# Fitting a nanobody to the aromatic face of CspA

A tryptophan lies exposed on a β-sheet of the cold shock-like protein CspA from Alphaproteobacteria, among other aromatic rings and several charged side chains. This surface is our target, and the binder is a nanobody. All structures and outcomes here are computed, not measured.

Target sequence: MFEAWNYVRLCNKFIKRTLLMSTGTVKWFNAQKGYGFIESEEGGDIFVHISAVERAGLNSLREGQKLTYEVNKGKDNKESAVNLQLLKG

Starting nanobody: QVQLQESGGGLVQAGGSLRLSCAASGRTSSVNVMGWFRQAPGKEREFVAAIFLEFDDTKYVDSVKGRFTISRDNSKNTVYLEMNSLKPEDTAVYYCGALKGYGSEFERPSKYDYWGQGTQVTVSS

Here is the predicted structure of the unmutated complex.
């Protein structure tokens, strides 16, 4: 029976996803072209596509908005921000 | 590895036009930004224009807006800089640069991964 093993795997996936959450500030976003960048608190910039913005229930991002996000590693090692959540602050 | 080859430079009278080309070869699929920079004698290399290839989004330094146009062909292997209404202060060596991945600092020469050898543009008064 693999029930306990499955629970450990699910918990590890949840812990791994939580540990990948990052905080940043919108550097700029071009809503017409559908992309932009977030300045990470850890330094450097992370790419954001409008599809991730829309999935978060937003139509756009504005320079200076603070948010949390996950880093998604796409094909060809292209990283992007997903699971965006605006912070009140 | 990406190799860049500029062409189209030359001598032109003020008010004239030139079209620069930058042909890219090698492993070009990882390149997402192509940029044009220029360097006049005694000055640092400065940003002129860039294009985010995936989005066809173009960026320009203020001094060339309305006069210069960056574009590319459908193959994504050649980028152009069409320069109109040229002024003597546009005289410089023009360099093509390529930036891998998603980089936001397209105006900084130090962020570019590959460079061409440059092509001279001279605008006479």
């Amino acid at each position: 029976m693999f029930e306990a093993w499955n629970y450990v795997r699910l918990c590890n996936k949840f812990i791994k996803r939580t540990l990948l959450m990052s905080t940043g500030t919108v550097k700029w976003f071009n809503a017409q072209k559908g992309y932009g960048f977030i300045e990470s608190e850890e330094g450097g910039d992370i790419f954001v596509h409008i599809s991730a913005v829309e999935r978060a229930g937003l139509n756009s991002l504005r320079e200076g908005q603070k948010l949390t996000y996950e880093v998604n590693k796409g094909k060809d090692n292209k990283e992007s921000a997903v699971n965006l959540q605006l912070l009140k602050g | 590895q990406v190799q860049l080859q500029e062409s189209g430079g030359g001598l032109v009278q003020a008010g004239g036009s030139l079209r620069l080309s930058c042909a890219a070869s090698g492993r070009t699929s990882s390149v997402n930004v192509m940029g044009w920079f220029r360097q006049a004698p005694g000055k640092e290399r400065e940003f002129v224009a860039a294009i985010f290839l995936e989005f066809d989004d173009t960026k320009y330094v203020d001094s060339v807006k309305g006069r210069f146009t960056i574009s590319r062909d459908n193959s994504k292997n050649t980028v152009y800089l069409e320069m109109n209404s040229l002024k003597p202060e546009d005289t410089a060596v023009y360099y093509c640069g390529a930036l891998k991945g998603y980089g936001s600092e397209f105006e900084r020469p130090s962020k570019y991964d590959y460079w061409g050898q440059g092509t001279q543009v001279t605008v006479s008064s």

Numbering runs sequentially along each chain, without an antibody scheme. Each step is compared with the parent sequence, meaning the best design so far.

## CDR3 beside the sheet

Step 1. Would G103H, in the binder's CDR3, tighten or loosen the grip on the target?

Prediction: Tighten it. Like the glycine, the histidine only grazes target F37, so the contacts do not explain the gain. G103H joins the parent sequence.

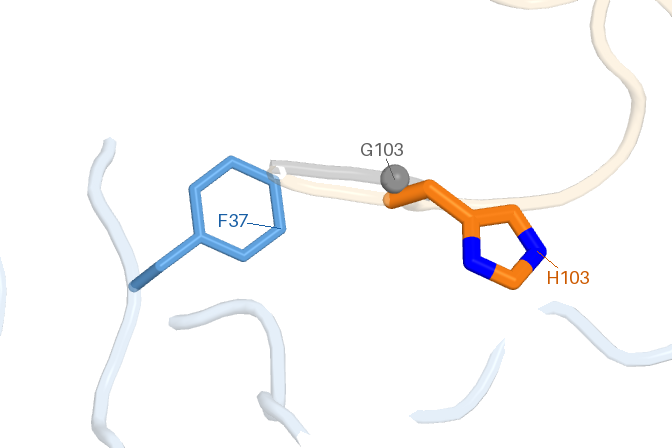
G103H beside target F37, with the old side chain gray, the new one orange and target residues blue. Here and below, any dashes link polar atoms that lie close in one sampled model; the text counts only contacts that most of the models share.

## CDR2 around target Y35

Step 2. Does F55Y, in CDR2, give better affinity than the parent sequence has?

Prediction: No, poorer affinity. Binder F55 rests against target K33, Y35, F47 and H49. Tyrosine keeps the ring contacts but loses K33, and a backbone hydrogen bond between binder S29 and target K78 also disappears. The added hydroxyl may shift how the loop sits. F55 stays.

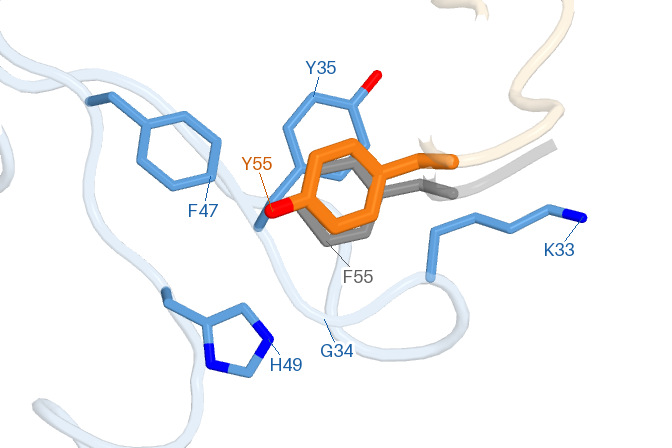
F55Y with target K33, G34, Y35, F47 and H49.

Step 3. Should the CDR2 variant D57M bind worse than the parent sequence?

Prediction: Yes, far worse. Binder D57 hydrogen-bonds to target N30 and Y35 while lying against K33 and Y35. With methionine, no reliable complex emerges, plausibly because a greasy side chain cannot reproduce the carboxylate's bonds.

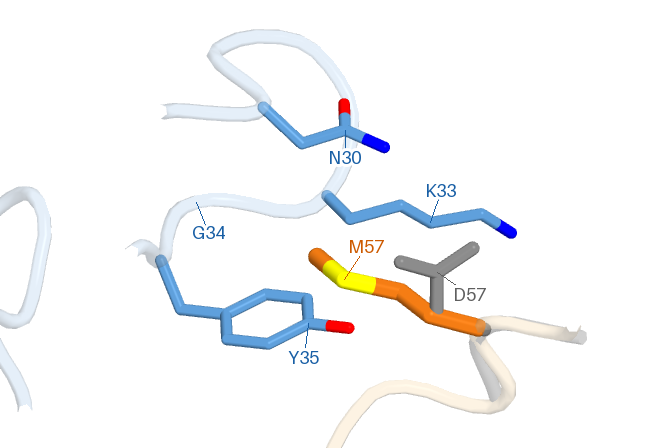
D57M overlaid on the parent's pose, with target N30, K33, G34 and Y35.

Step 4. Would F52Y, in CDR2, be a gain or a loss for binding?

Prediction: Neither one. Tyrosine keeps phenylalanine's contacts with target Y35 and F37 and reaches the exposed tryptophan, W28, while binder E105 gains a salt bridge to target K27. However, binder S29 loses its bond to target K78, and binder F55 leaves target K33. These changes may cancel, and F52 stays.

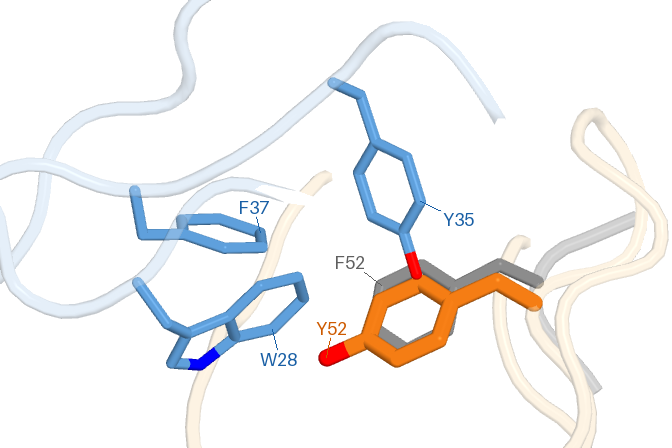
F52Y with target W28, Y35 and F37.

## Both loops across the aromatic face

Step 5. Before ordering F55Y/Y102F/S104G/F106Y, which spans CDR2 and CDR3, should we expect it to hurt binding?

Prediction: No, it helps. Binder Y55 keeps target Y35 and F47, gives up packing against K33 and H49, and makes a backbone hydrogen bond with K33. Binder F102 retains target F47 and K78 but loses F37. Binder S104 had hydrogen-bonded to target K27 and D45; glycine instead makes backbone bonds with W28 and D45. Position 106, previously without a steady partner, now meets target W28.

Elsewhere, binder F52 and K59 also reach W28 and binder H103 meets target D45, although binder S29 loses its bond to target K78. Removing the serine side chain may let CDR3 settle closer, but no single replacement can take the credit. All four carry forward, including one that was unfavorable alone.

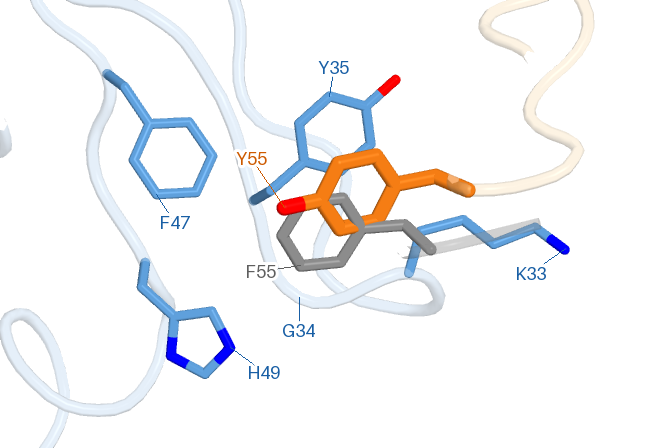
F55Y with target K33, G34, Y35, F47 and H49.

## CDR1

Step 6. Should V33I, in the binder's CDR1, go into an affinity-maturation round?

Prediction: No; it seems to undermine binding severely. Neither valine nor isoleucine touches the target consistently, so the contacts offer no explanation. The extra carbon could conceivably disturb the nanobody's own packing. V33 stays.

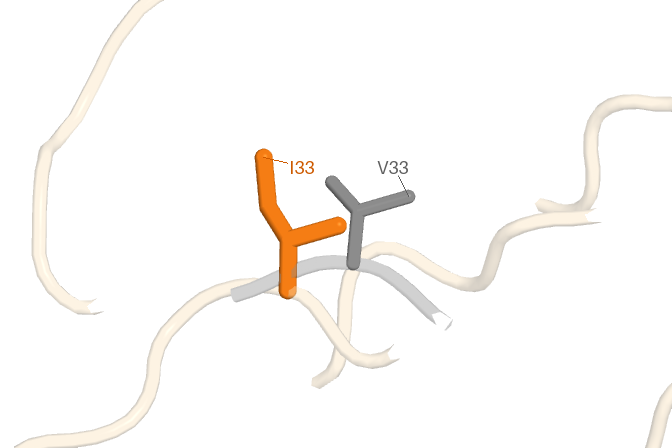
V33I, with no target residue close enough to be drawn.

## The aromatic face and its polar rim

Step 7. Would Y55F/F102T/G104P/E105L strengthen or weaken the hold on CspA?

Prediction: Weaken it greatly. The variant has no dependable placement. In the parent sequence, binder Y55 and F102 cover target F47, binder G104 bonds through its backbone, and binder E105 pairs with target K27, though close to the like-charged D45. Threonine removes a ring, proline a backbone NH and leucine a charge; any of these could contribute.

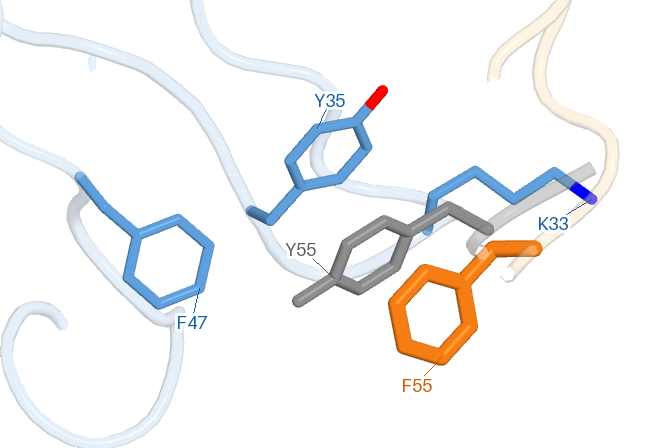
Y55F overlaid on the parent's pose, with target K33, Y35 and F47.

Step 8. Does D57E improve on the affinity of the parent sequence?

Prediction: No, affinity is far poorer. Glutamate preserves the charge, yet the complex is no longer modelled with confidence. The hydrogen bonds to target N30 and Y35 probably depend on aspartate's shorter reach.

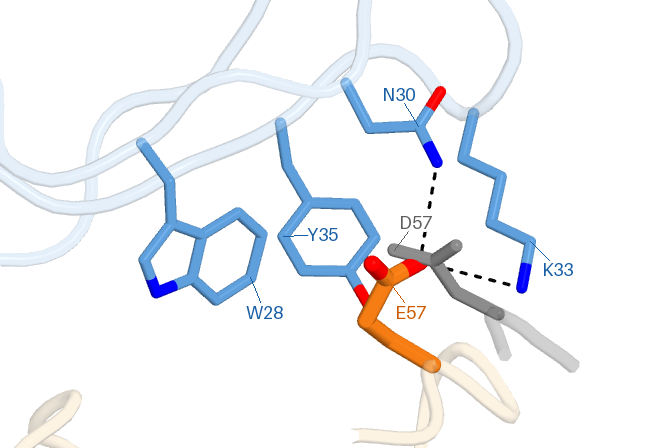
D57E with target W28, N30, K33 and Y35.

Step 9. In choosing designs to keep, should we expect Y55L/D57E/G104A/E105D to bind worse than the parent sequence?

Prediction: Yes, much worse. No convincing pose remains. The set removes the ring against target Y35 and F47, adds a methyl near target W28 and D45, and shortens the acid paired with target K27. It also contains D57E, which was damaging alone, so the other replacements cannot be judged.

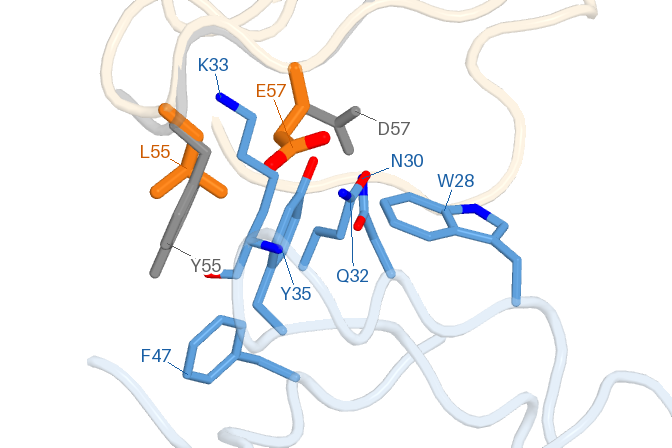
Y55L and D57E overlaid on the parent's pose, with target W28, N30, Q32, K33, Y35 and F47.

Step 10. Would binding gain or lose from E54T, in CDR2?

Prediction: A large loss. Binder E54 forms a salt bridge with target K78 in the parent sequence. Threonine is shorter and neutral, and losing that attraction may be why the variant cannot be placed reliably.

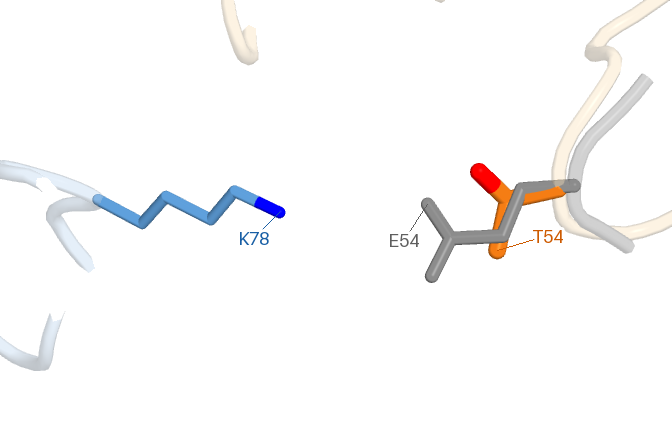
E54T with target K78.

Step 11. Before D57H goes on the order sheet, does it hurt binding?

Prediction: Yes, binding suffers badly. The bound arrangement becomes uncertain. Histidine can form hydrogen bonds, but its ring presumably fits poorly among target N30, K33 and Y35. Together with methionine and glutamate, it suggests a need for both small size and suitable acceptors.

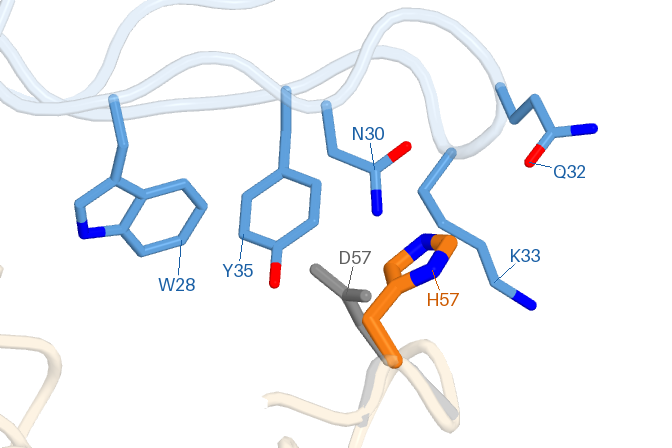
D57H overlaid on the parent's pose, with target W28, N30, Q32, K33 and Y35.

## Around target W28 and its neighboring rings

Step 12. Does K59M, in CDR2, belong in an affinity-maturation round?

Prediction: No; it seems to weaken binding sharply. Binder K59 lies against target W28, whereas the methionine variant finds no trustworthy pose. The side chains are similar in length, so the charge may matter, perhaps through attraction to the tryptophan's π electrons.

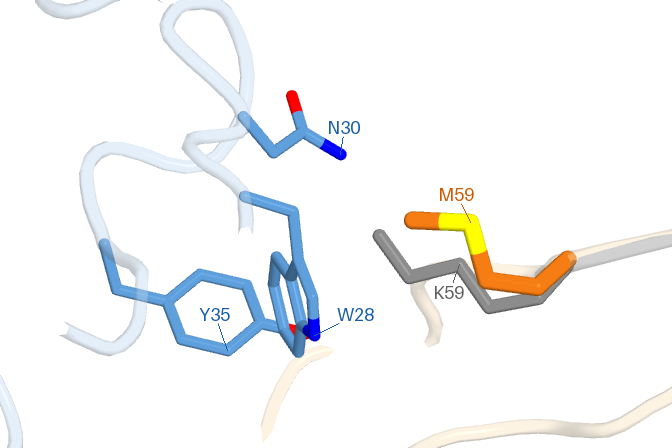
K59M overlaid on the parent's pose, with target W28, N30 and Y35.

Step 13. Would Y55N/D56N/H103F/Y106M tighten or loosen the grip?

Prediction: Loosen it a great deal. In the parent sequence, binder Y55 and D56 make backbone hydrogen bonds with target K33, binder H103 touches target D45, and binder Y106 touches target W28. The variant's contacts are too uncertain to read. Losing the rings at 55 and 106 is one possible cause, but nothing is isolated.

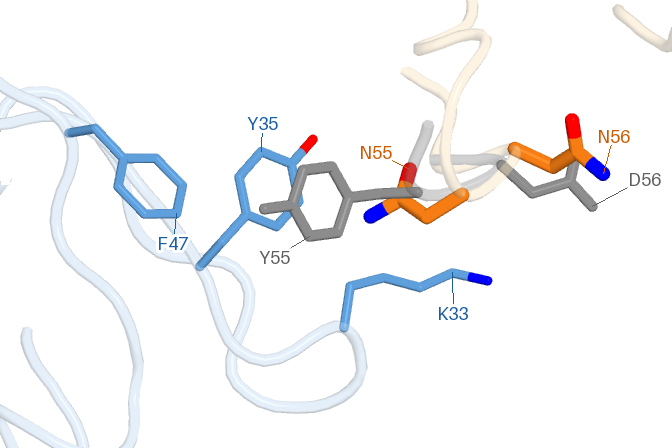
Y55N and D56N overlaid on the parent's pose, with target K33, Y35 and F47.

Step 14. Does F52W/Y55N/D56H/G104R offer better affinity than the parent sequence?

Prediction: No, far poorer affinity. No credible complex results. The set enlarges the ring facing target W28, Y35 and F37, alters the residues bonded to target K33, and puts arginine where glycine approaches target W28 and D45. Crowding is plausible, though the blame cannot be divided.

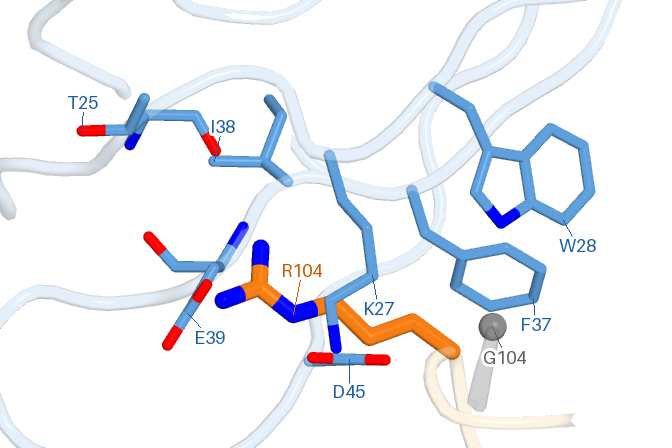
G104R overlaid on the parent's pose, with target residues including K27, W28, F37 and D45.

Step 15. Should F52Y/Y55F/F102S/G104S bind less well than the parent sequence?

Prediction: Yes, far less well. The nanobody's placement is unresolved. Positions 52 and 55 remain aromatic, but F102S removes the ring against target F47 and K78, and G104S adds a side chain near target D45. The missing ring is a reasonable suspect, untested on its own.

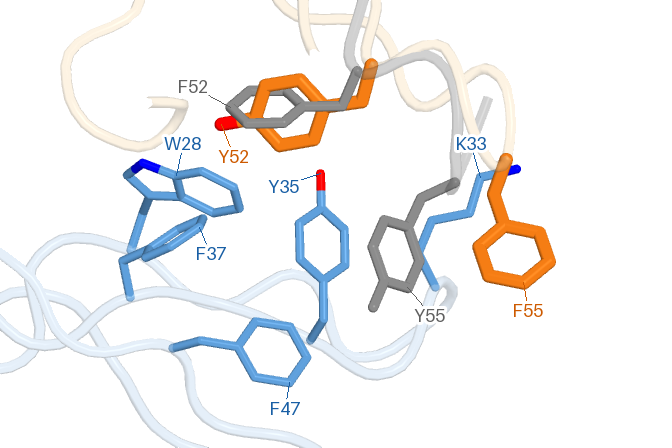
Y55F and F52Y overlaid on the parent's pose, with target W28, K33, Y35, F37 and F47.

Step 16. Would G104S alone be a gain or a loss?

Prediction: A loss. Serine keeps the backbone bond to target D45, adds hydrogen bonds to K27 and D45, and leans on W28 and F37. Yet glycine's backbone bond to target W28 vanishes, as does the one between binder Y55 and target K33. Those bonds may be worth more than the added contacts. G104 stays.

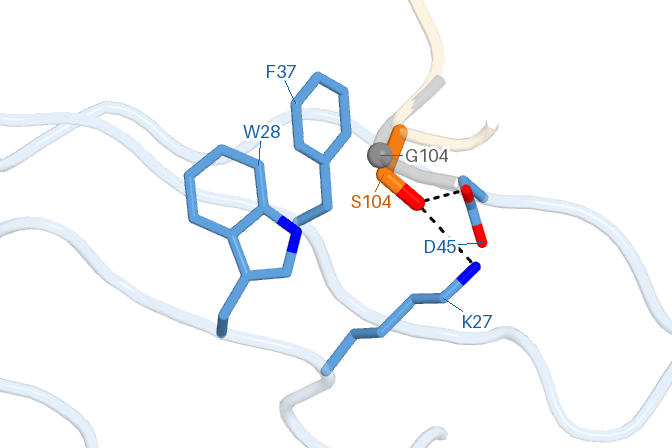
G104S with target K27, W28, F37 and D45.

Step 17. If we order Y55L alone, does binding suffer?

Prediction: Yes, heavily. Binder Y55 sits against target Y35 and F47, and with leucine no well-defined complex is found. Hydrophobicity alone seems insufficient; a flat ring probably fits these aromatic neighbors better than a branched chain.

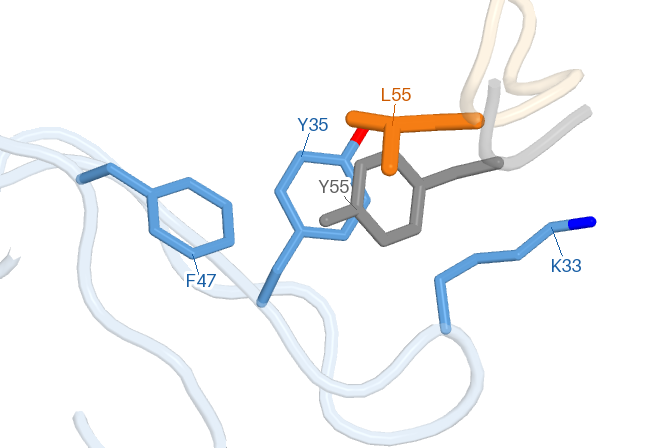
Y55L with target K33, Y35 and F47.

Step 18. Should F52Y, made on the parent sequence from step 5, go into an affinity-maturation round?

Prediction: Yes; it seems to boost binding. Both rings touch target W28, Y35 and F37, but with tyrosine, binder F102 also reaches F37. No new hydrogen bond appears, so a subtle change in seating may be responsible. The same replacement was neutral in step 4, showing how much context matters. F52Y is kept.

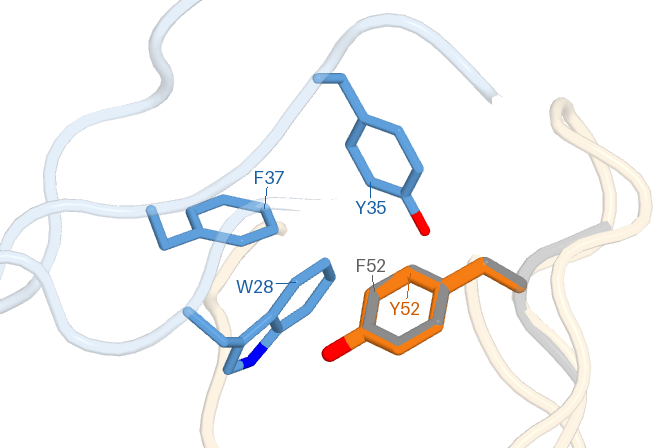
F52Y with target W28, Y35 and F37.

## The whole interface

The best design carries F52Y/F55Y/Y102F/G103H/S104G/F106Y and is predicted to bind far better than the starting nanobody.

Final sequence: QVQLQESGGGLVQAGGSLRLSCAASGRTSSVNVMGWFRQAPGKEREFVAAIYLEYDDTKYVDSVKGRFTISRDNSKNTVYLEMNSLKPEDTAVYYCGALKGFHGEYERPSKYDYWGQGTQVTVSS

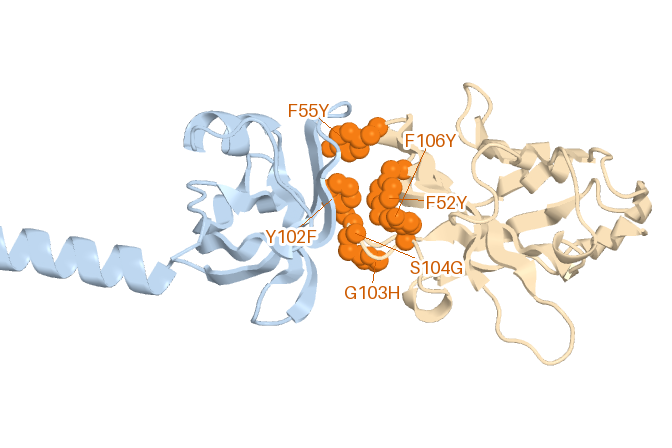
The final complex, with the target pale blue, the binder pale orange and side chains that differ from the start as orange spheres.

The predictions favor meeting this target's rings with rings. Binder Y52 spans target W28, Y35 and F37, binder Y55 covers Y35 and F47, and binder F102 covers F37 and F47. Binder Y106 and K59 both rest against target W28. The support for Y55, F102 and Y106 over their starting counterparts comes only from a combined replacement.

Around those rings, the predictions favor precise polar choices in the binder: aspartate at 57 for target N30 and Y35, glycine at 104 for backbone bonds to target W28 and D45, and histidine at 103. Binder E54 is also favored over threonine, although its salt bridge is not among the final contacts. Binder D56 and E105 engage target K33 and K27, respectively, but neither is tested alone.

The predictions argue against a larger side chain at 57, leucine in place of the ring at 55, a side chain at 104, removing the charge at 54 or 59, and isoleucine at binder position 33. Even a conservative replacement needs checking in the sequence that will carry it.